# Editing an antibody Fv against a Photorhabdus protein

The target is a protein sequence from Photorhabdus luminescens subsp. laumondii TTO1, complete genome segment 8/17.

Target sequence: MPTQSDIFTAIKNRILMMKDIEEEEITPESYFISLKFDSLDYVEIQVFVLETYGIMLKAELFSDHSISTLDELTNYVKSKL

Starting Fv, numbered sequentially along each chain: VH: QVQLQESGPGLVKPSETLSLTCTVSGFSVSTGFYHWVRQAPGKGLEWLGVIVNDKFTNYNTPFTSRLTISVDTSKNQFSLKLSSVTAADTAVYYCARIDSLDPPHWGQGTLVTVSS VL: EIVLTQSPDFQSVTPKEKVTITCRASQSVGENLHWYQQKPDQSPKLLIKHASTLMSGIPSRFSGSGSGTDFTLTINSLEAEDAATYYCQQSNLFPPTFGQGTKLEIK

Predicted structure:
């Protein structure tokens, strides 16, 4: 059973593969908007989480701001395991 | 070297289905973001849809009832089917591999004319 | 759907002069605005990503600026080979949309 720290690290590592940003710029408190996520970036995260954890992230979670930070995403993923 | 090449009939009759295939080389079609974009003669570019990792699709709203994008992993191809075509669907059709970070790769485009 | 409006639609330009093309979005796209060049009978070619990042292999006379709703593509010292149609494109929200295009011709 992955811990919250394991889930955060996996998502962070995926974001580092997607964006030209420094590792130090990604914290649990980081907002996706501040990381300059575009529509393709959100889809990449949805696909990653589905393939890695079997959890379907609905696009509405991001667009209605239920999930705006890495910490919120991590907690959501953990809660569905 | 990633390369994309469109293929398919250049002429389609009204009310029939437009069917195009994009052959991908240099990268597996089962991973990544694969798009169809079209351009009517003398007009701008119109995004049609995307298939991601052979699974997730997102279609532009006017096309949701008529458009299917699918993958054939054995041939490393992805395809477009657009049903019930009219003259308004006459365009150059491009396939493309586009994500948020890497340089995009576009096919050369293929003209499809919808005519009786 | 986010509408992108370019200005001008058409411009005839003398070589070596500076060219400015603008793109206005109907709502904020942050920096998720990109510029493409398209020559006759060719596929679009990405020049600038994320408002201002020049793509590898693109001459330094091309530059981009802006954020939010107002964006500019600048060509300093136009070359004959720059005759083409230029499109802005946003990736902030699905569906991605393109501006109507700006055609540049050489006098």
């Amino acid at each position: 059973m992955p811990t919250q720290s394991d889930i955060f690290t996996a998502i962070k590592n995926r974001i580092l593969m997607m964006k030209d940003i420094e590792e130090e710029e990604i914290t649990p408190e980081s907002y996706f908007i501040s990381l300059k996520f575009d529509s393709l970036d959100y889809v990449e995260i949805q696909v990653f989480v589905l393939e890695t954890y079997g959890i379907m992230l609905k696009a509405e979670l991001f667009s209605d701001h239920s999930i705006s930070t890495l910490d919120e995403l991590t907690n959501y993923v953990k809660s569905k395991l | 070297q990633v390369q994309l090449q469109e293929s398919g009939p250049g002429l389609v009759k009204p009310s029939e289905t437009l069917s195009l295939t994009c052959t991908v080389s240099g990268f597996s079609v089962s991973t990544g973001f694969y798009h169809w974009v079209r351009q009517a003669p003398g007009k701008g570019l119109e995004w049609l849809g995307v298939i991601v990792n052979d699974k997730f699709t997102n279609y532009n709203t006017p096309f949701t009832s008529r458009l299917t994008i699918s993958v054939d992993t054995s041939k490393n191809q992805f395809s477009l089917k657009l049903s019930s075509v009219t003259a308004a669907d006459t365009a150059v059709y491009y396939c493309a591999r586009i994500d948020s970070l890497d340089p995009p790769h576009w096919g050369q485009g293929t003209l499809v004319t919808v005519s009786s | 759907e986010i509408v992108l409006t370019q200005s001008p639609d058409f411009q005839s330009v003398t070589p070596k002069e500076k060219v400015t093309i603008t793109c206005r979005a109907s709502q904020s796209v942050g920096e998720n605005l990109h510029w493409y060049q398209q020559k006759p009978d060719q596929s679009p070619k990405l020049l600038i990503k994320h408002a201002s990042t020049l793509m590898s292999g693109i001459p330094s006379r091309f530059s981009g600026s802006g954020s939010g709703t107002d964006f500019t593509l600048t060509i300093n010292s136009l070359e004959a080979e720059d005759a083409a149609t230029y499109y802005c494109q946003q990736s902030n929200l699905f569906p991605p949309t393109f501006g109507q295009g700006t055609k540049l011709e050489i006098k």

All structures and binding effects here come from computation rather than measurement.

## The light chain along target Lys36 to Val43

Round 1 changes VL Asn32 to Ile in CDR-L1 and VL Phe94 to Leu in CDR-L3. Predicted affinity goes down. The isoleucine rests against target Lys36 and Asp38 but cannot keep asparagine's hydrogen bond to the target's Phe37 backbone. The leucine still touches target Ser39 but misses Leu40 and Val43, which the ring covered. Nearby hydrogen bonds from VL Ser91 to target Asp38 and VL Asn92 to target Ser39 also disappear. Either edit could be responsible, and the start remains the incumbent.

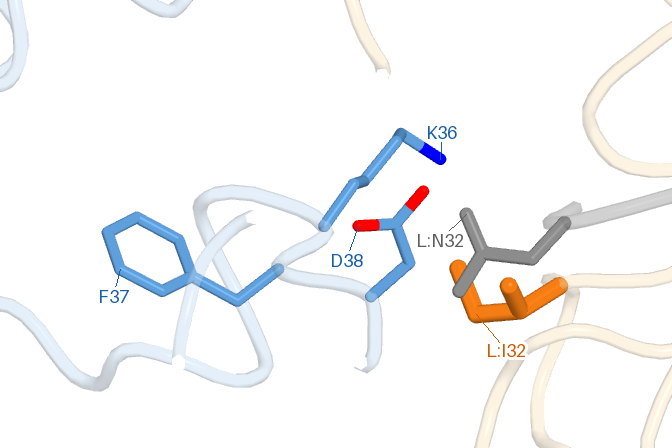
VL Asn32 to Ile, with the old side chain gray, the new one orange, and target Lys36, Phe37 and Asp38 blue. Throughout, dashed lines are the polar contacts of just the one model drawn; a bond that most other predictions lack is treated as absent in the text.

Round 2 tries VL Asn32 to Glu alone. The model says this greatly weakens the interface. The glutamate cannot be placed reliably, so any explanation is tentative. The neutral asparagine lay against target Asp38, however, and a negative charge there would probably be repelled.

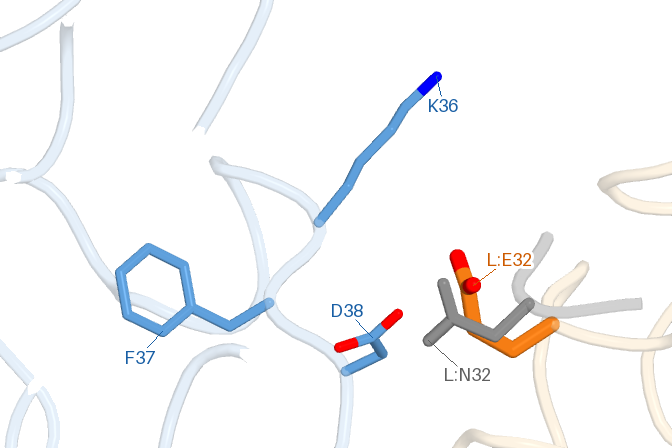
VL Asn32 to Glu beside target Lys36, Phe37 and Asp38.

Round 3 changes VL Pro96 to Trp in CDR-L3, and the result is a large gain in predicted binding. Proline made no lasting contact, whereas tryptophan hydrogen-bonds to target Ser39 and packs against Leu40. An indole suits such neighbours, offering an NH to the serine and a broad nonpolar face to the leucine. That apparently outweighs losing the hydrogen bond from VH Asn53 to target Glu51 and the packing of VL Ser91 against target Asp38. This variant becomes the incumbent.

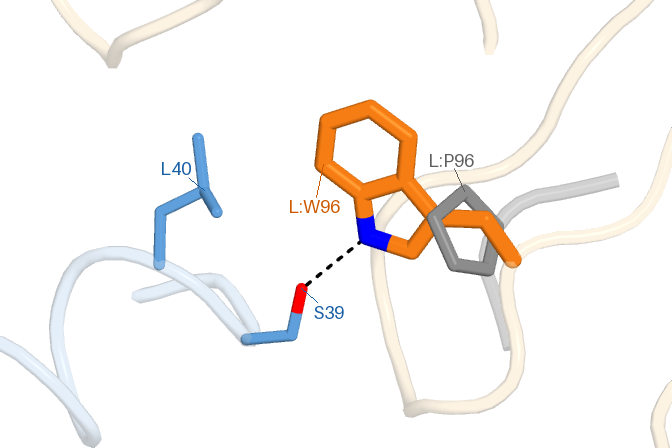
VL Pro96 to Trp with target Ser39 and Leu40.

Round 4 takes VL Phe94 to Ala. The computed outcome is a large loss. The ring spanned target Ser39, Leu40 and Val43, while the methyl group only grazes Ser39. This lone edit suggests that covering the hydrophobic patch matters a great deal.

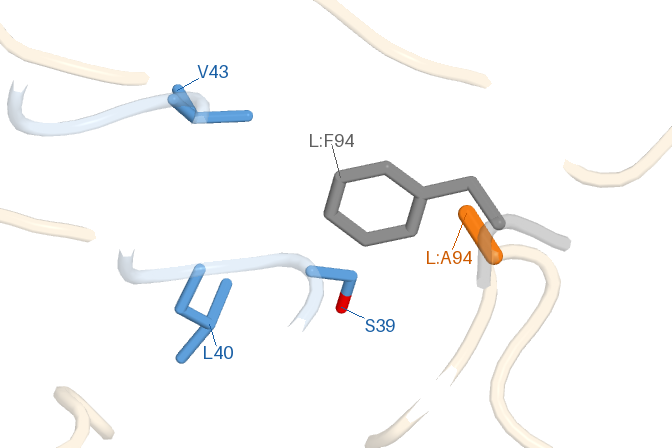
VL Phe94 to Ala facing target Ser39, Leu40 and Val43.

## The target helix from Leu40 to Val47

Round 5 pairs VH Phe33 to Tyr in CDR-H1 with VH Leu101 to Ile in CDR-H3. Calculations indicate that the pair disfavors complex formation. Tyrosine keeps target Leu40 and Glu44 and adds a hydrogen bond to the latter, but gives up Val43. VH Asn53 also leaves target Val47. Isoleucine touches target Met18 and Lys19 just as leucine did. The new polar contact may not repay the lost nonpolar packing, though neither edit is tested alone.

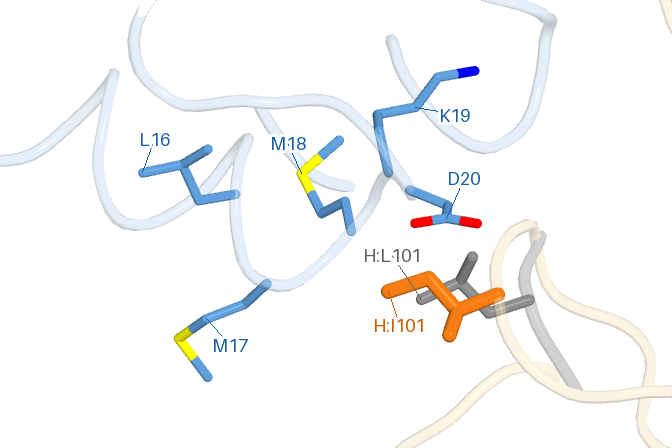
VH Leu101 to Ile near target Met18, Lys19 and Asp20.

Round 6 combines VH Phe33 to Tyr, VH Asn53 to Leu in CDR-H2, and VL Trp96 to Phe. The model reports severely impaired binding. Tyrosine again trades target Val43 for a bond to Glu44, and leucine inherits asparagine's contact with target Val47. Phenylalanine at VL 96 still covers target Leu40 but has no donor for Ser39. That missing bond plausibly contributes, although the edits cannot be separated.

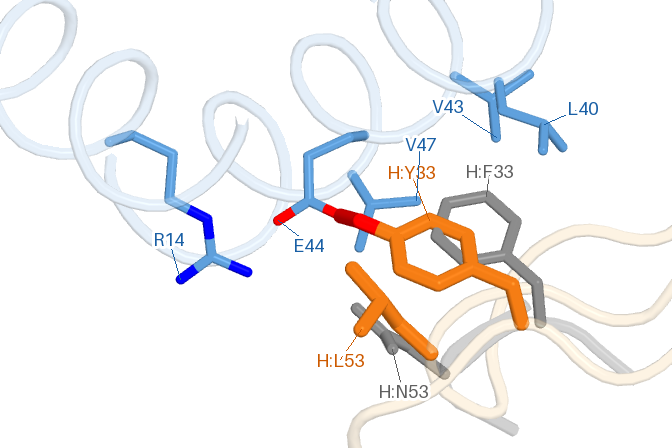
VH Phe33 to Tyr and VH Asn53 to Leu with target Leu40, Val43, Glu44 and Val47.

## Around target Asp38 and Ser39

Round 7 changes VL Asn32 to Val, and predicted affinity falls. In the incumbent, the asparagine simply lies against target Asp38, and valine does likewise. Yet VL Ser91 loses its hydrogen bond to that aspartate, suggesting that the branched, nonpolar side chain disturbs its polar surroundings.

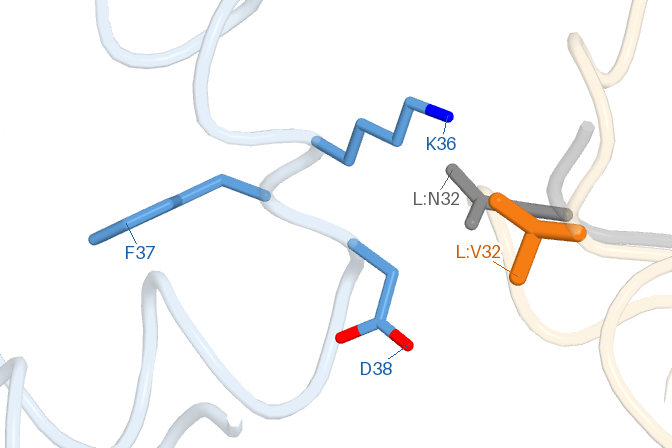
VL Asn32 to Val beside target Lys36, Phe37 and Asp38.

Round 8 edits CDR-L3 with VL Ser91 to Lys, Asn92 to Asp and Leu93 to Tyr. Modelled binding falls far below the incumbent's. The backbone hydrogen bonds to target Ser39 survive, and VL 93 remains peripheral. Lysine, however, drops serine's bond to target Asp38, while VL Phe94 leaves target Leu40 and VH Asn53 leaves target Val47. The lysine may be too long for this spot despite its complementary charge, and the new aspartate may be repelled by target Asp38.

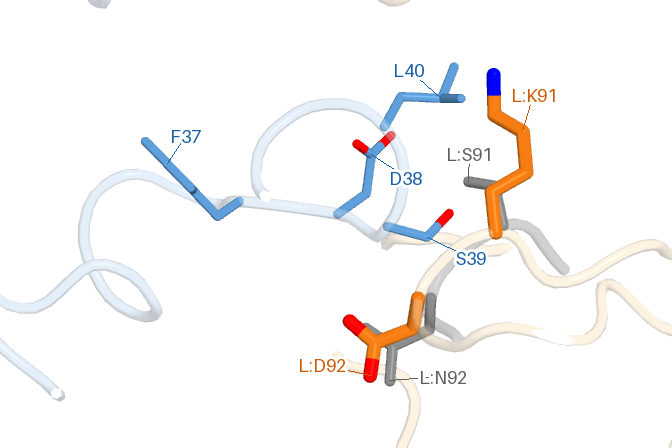
VL Ser91 to Lys and VL Asn92 to Asp with target Phe37, Asp38, Ser39 and Leu40.

Round 9 pairs VH Val52 to Leu in CDR-H2 with VL Asn92 to Leu. The predicted outcome is an improvement, and both edits carry forward. VL 92 keeps its bond to target Ser39, which runs between backbones and needs no polar side chain. VH 52 goes from packing against target Val43 to skimming Val43 and Val47, while VH Lys55 replaces VH Asn53 against target Val47. These contacts do not readily explain the gain.

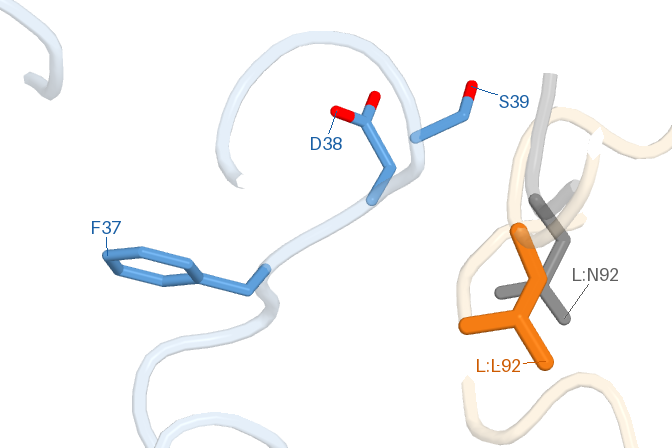
VL Asn92 to Leu near target Phe37, Asp38 and Ser39.

Round 10 combines VL Gly30 to Tyr in CDR-L1, VL Asn32 to Val and VL Leu92 to Ser. Calculations indicate that the set favors complex formation, making it the incumbent. Tyrosine reaches target Ile33 from a position where glycine had no stable contact, and VL His50 in CDR-L2 now meets target Lys36. Valine stays against target Asp38, while serine loses the backbone bond to target Ser39. The added hydrophobic contact is a plausible source of the gain, since the valine alone was unfavorable in round 7, but the tyrosine is never isolated.

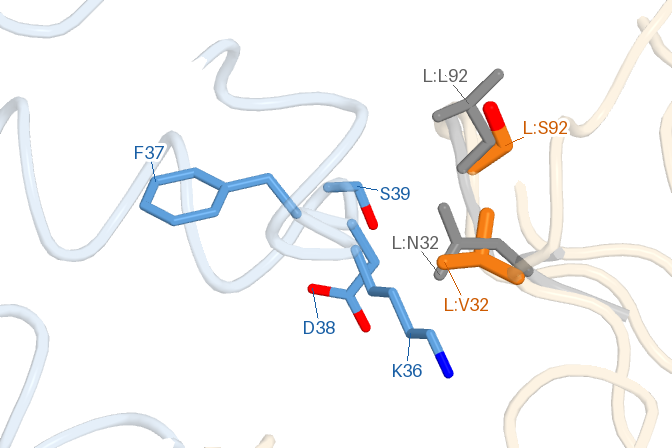
VL Asn32 to Val and VL Leu92 to Ser with target Lys36, Phe37, Asp38 and Ser39.

## The heavy chain at target Asp41 and Glu44

Round 11 changes VH Ser100 to Arg and VH Leu101 to Tyr in CDR-H3. The model returns greatly impaired binding. Arginine exchanges serine's hydrogen bond to target Asp41 for a salt bridge with target Glu44, but VH Asp99 ends up near that same negative charge. Tyrosine meets target Met18 instead of Lys19 and Asp20. Repulsion and lost contacts may together cost more than the salt bridge provides.

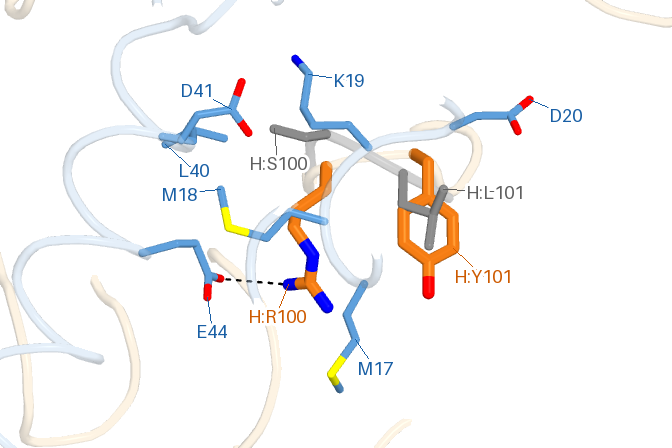
VH Ser100 to Arg and VH Leu101 to Tyr with target Met18, Lys19, Asp20, Asp41 and Glu44.

Round 12 takes VH Phe33 to Ile. Predicted affinity drops sharply. Isoleucine retains target Leu40 and Glu44 but misses Val43, as tyrosine did. Hydrophobicity alone seems insufficient here, and phenylalanine's particular shape probably lets it lie across the helix.

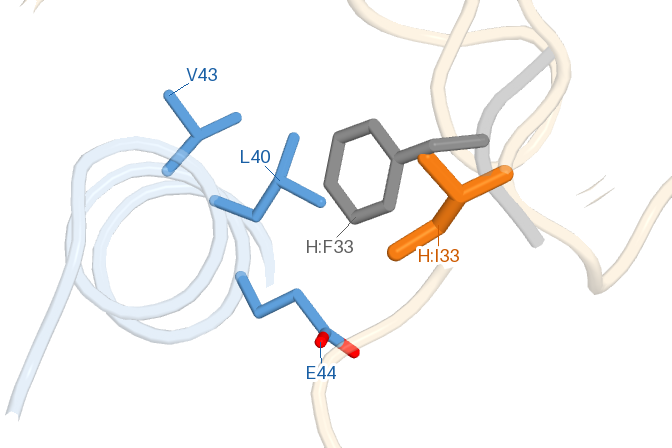
VH Phe33 to Ile facing target Leu40, Val43 and Glu44.

## Beside target Ser39, Val47 and Met18

Round 13 pairs VL Ser92 to Leu with VL Leu93 to Gln. Computed binding is about level with the incumbent, which stays. Leucine restores the backbone bond to target Ser39, and VL 93 only brushes that serine before and after. Neither side chain appears decisive.

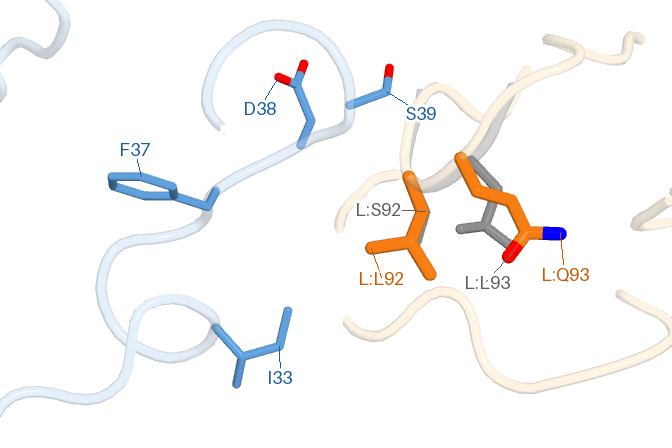
VL Ser92 to Leu and VL Leu93 to Gln with target Ile33, Phe37, Asp38 and Ser39.

Round 14 tries VH Leu52 to Met. The predicted outcome is essentially no change, so leucine stays. Both side chains skim target Val43 and Val47. Methionine also grazes target Glu44, and VH Ser100 gains a hydrogen bond to the target's Met18 backbone, without evident benefit.

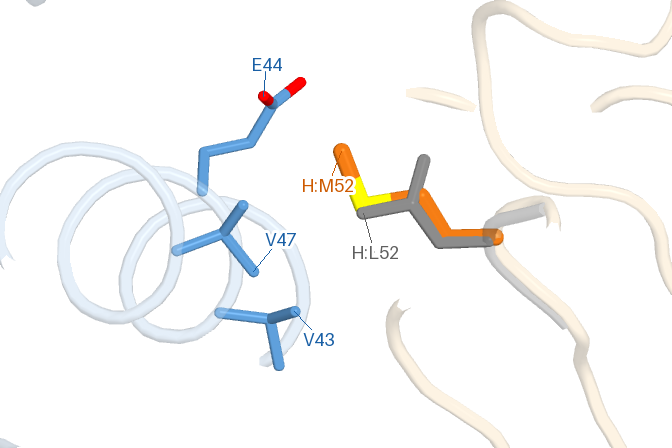
VH Leu52 to Met near target Val43, Glu44 and Val47.

Round 15 combines VH Lys55 to Tyr in CDR-H2 with VH Leu101 to Ile. Calculations find the pair roughly neutral, and it is not kept. Tyrosine preserves the contact with target Val47 but forfeits the salt bridge to target Glu51. Isoleucine touches target Met18 in place of Lys19 and Asp20. Either that salt bridge contributes little or the edits offset each other.

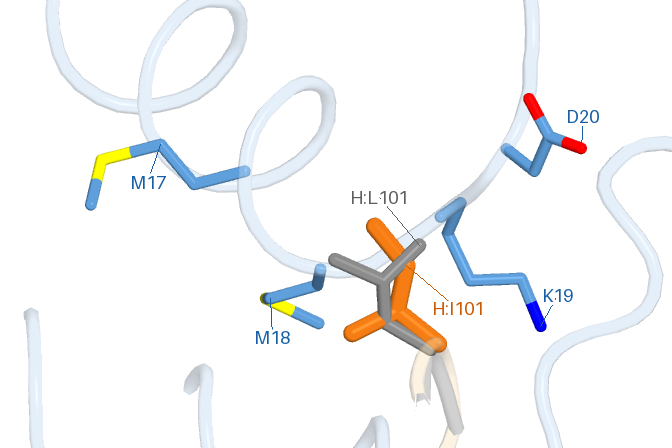
VH Leu101 to Ile with target Met17, Met18, Lys19 and Asp20.

Round 16 changes VH Leu52 to Phe. The model says the interface is about as strong as before, and the incumbent stands. The ring settles against target Val47, which leucine only skimmed, so this position seems to accept several large hydrophobic shapes about equally.

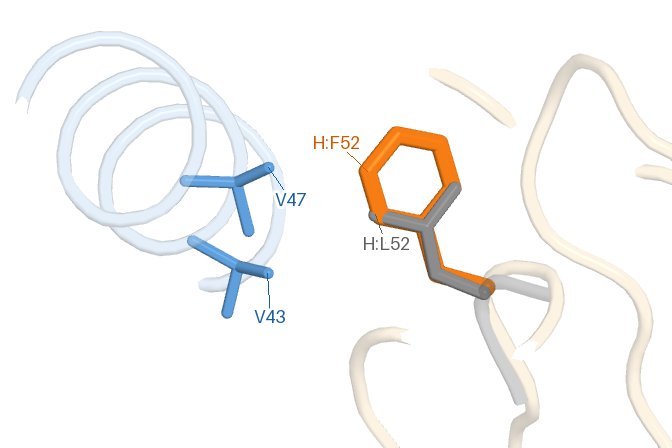
VH Leu52 to Phe beside target Val43 and Val47.

## The whole interface

The best design is the one from round 10, predicted to bind far better than the start. It carries VH Leu52 and VL Tyr30, Val32, Ser92 and Trp96.

Final Fv: VH: QVQLQESGPGLVKPSETLSLTCTVSGFSVSTGFYHWVRQAPGKGLEWLGVILNDKFTNYNTPFTSRLTISVDTSKNQFSLKLSSVTAADTAVYYCARIDSLDPPHWGQGTLVTVSS VL: EIVLTQSPDFQSVTPKEKVTITCRASQSVYEVLHWYQQKPDQSPKLLIKHASTLMSGIPSRFSGSGSGTDFTLTINSLEAEDAATYYCQQSSLFPWTFGQGTKLEIK

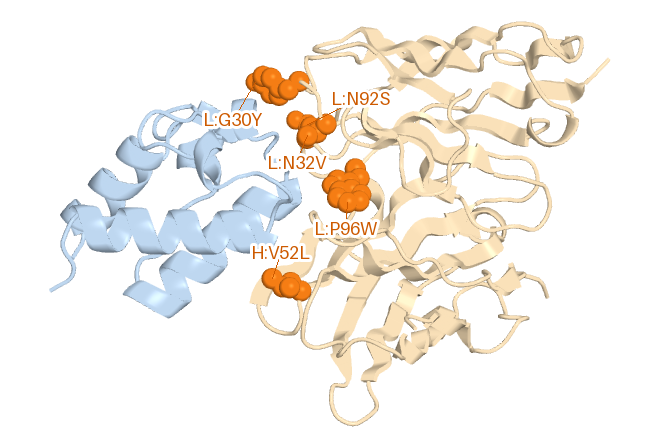
The final complex, with the target pale blue, the binder pale orange and side chains that differ from the start as orange spheres.

The predictions favor aromatic cover over target Leu40 and Val43: phenylalanine at VH 33 and VL 94, and tryptophan at VL 96, which also hydrogen-bonds to target Ser39. Single edits support each of these choices. With less direct evidence, they favor small serines at VL 91 and VH 100 to bond with target Asp38 and Asp41, and a tyrosine at VL 30 to reach target Ile33.

There is more freedom at VH 52 among large hydrophobic residues, and apparently at VL 92 and 93, whose side chains make little contact. The predictions argue against shrinking the central rings, placing an acid at VL 32 beside target Asp38, or swapping those serines for long basic residues merely because their partners are acidic.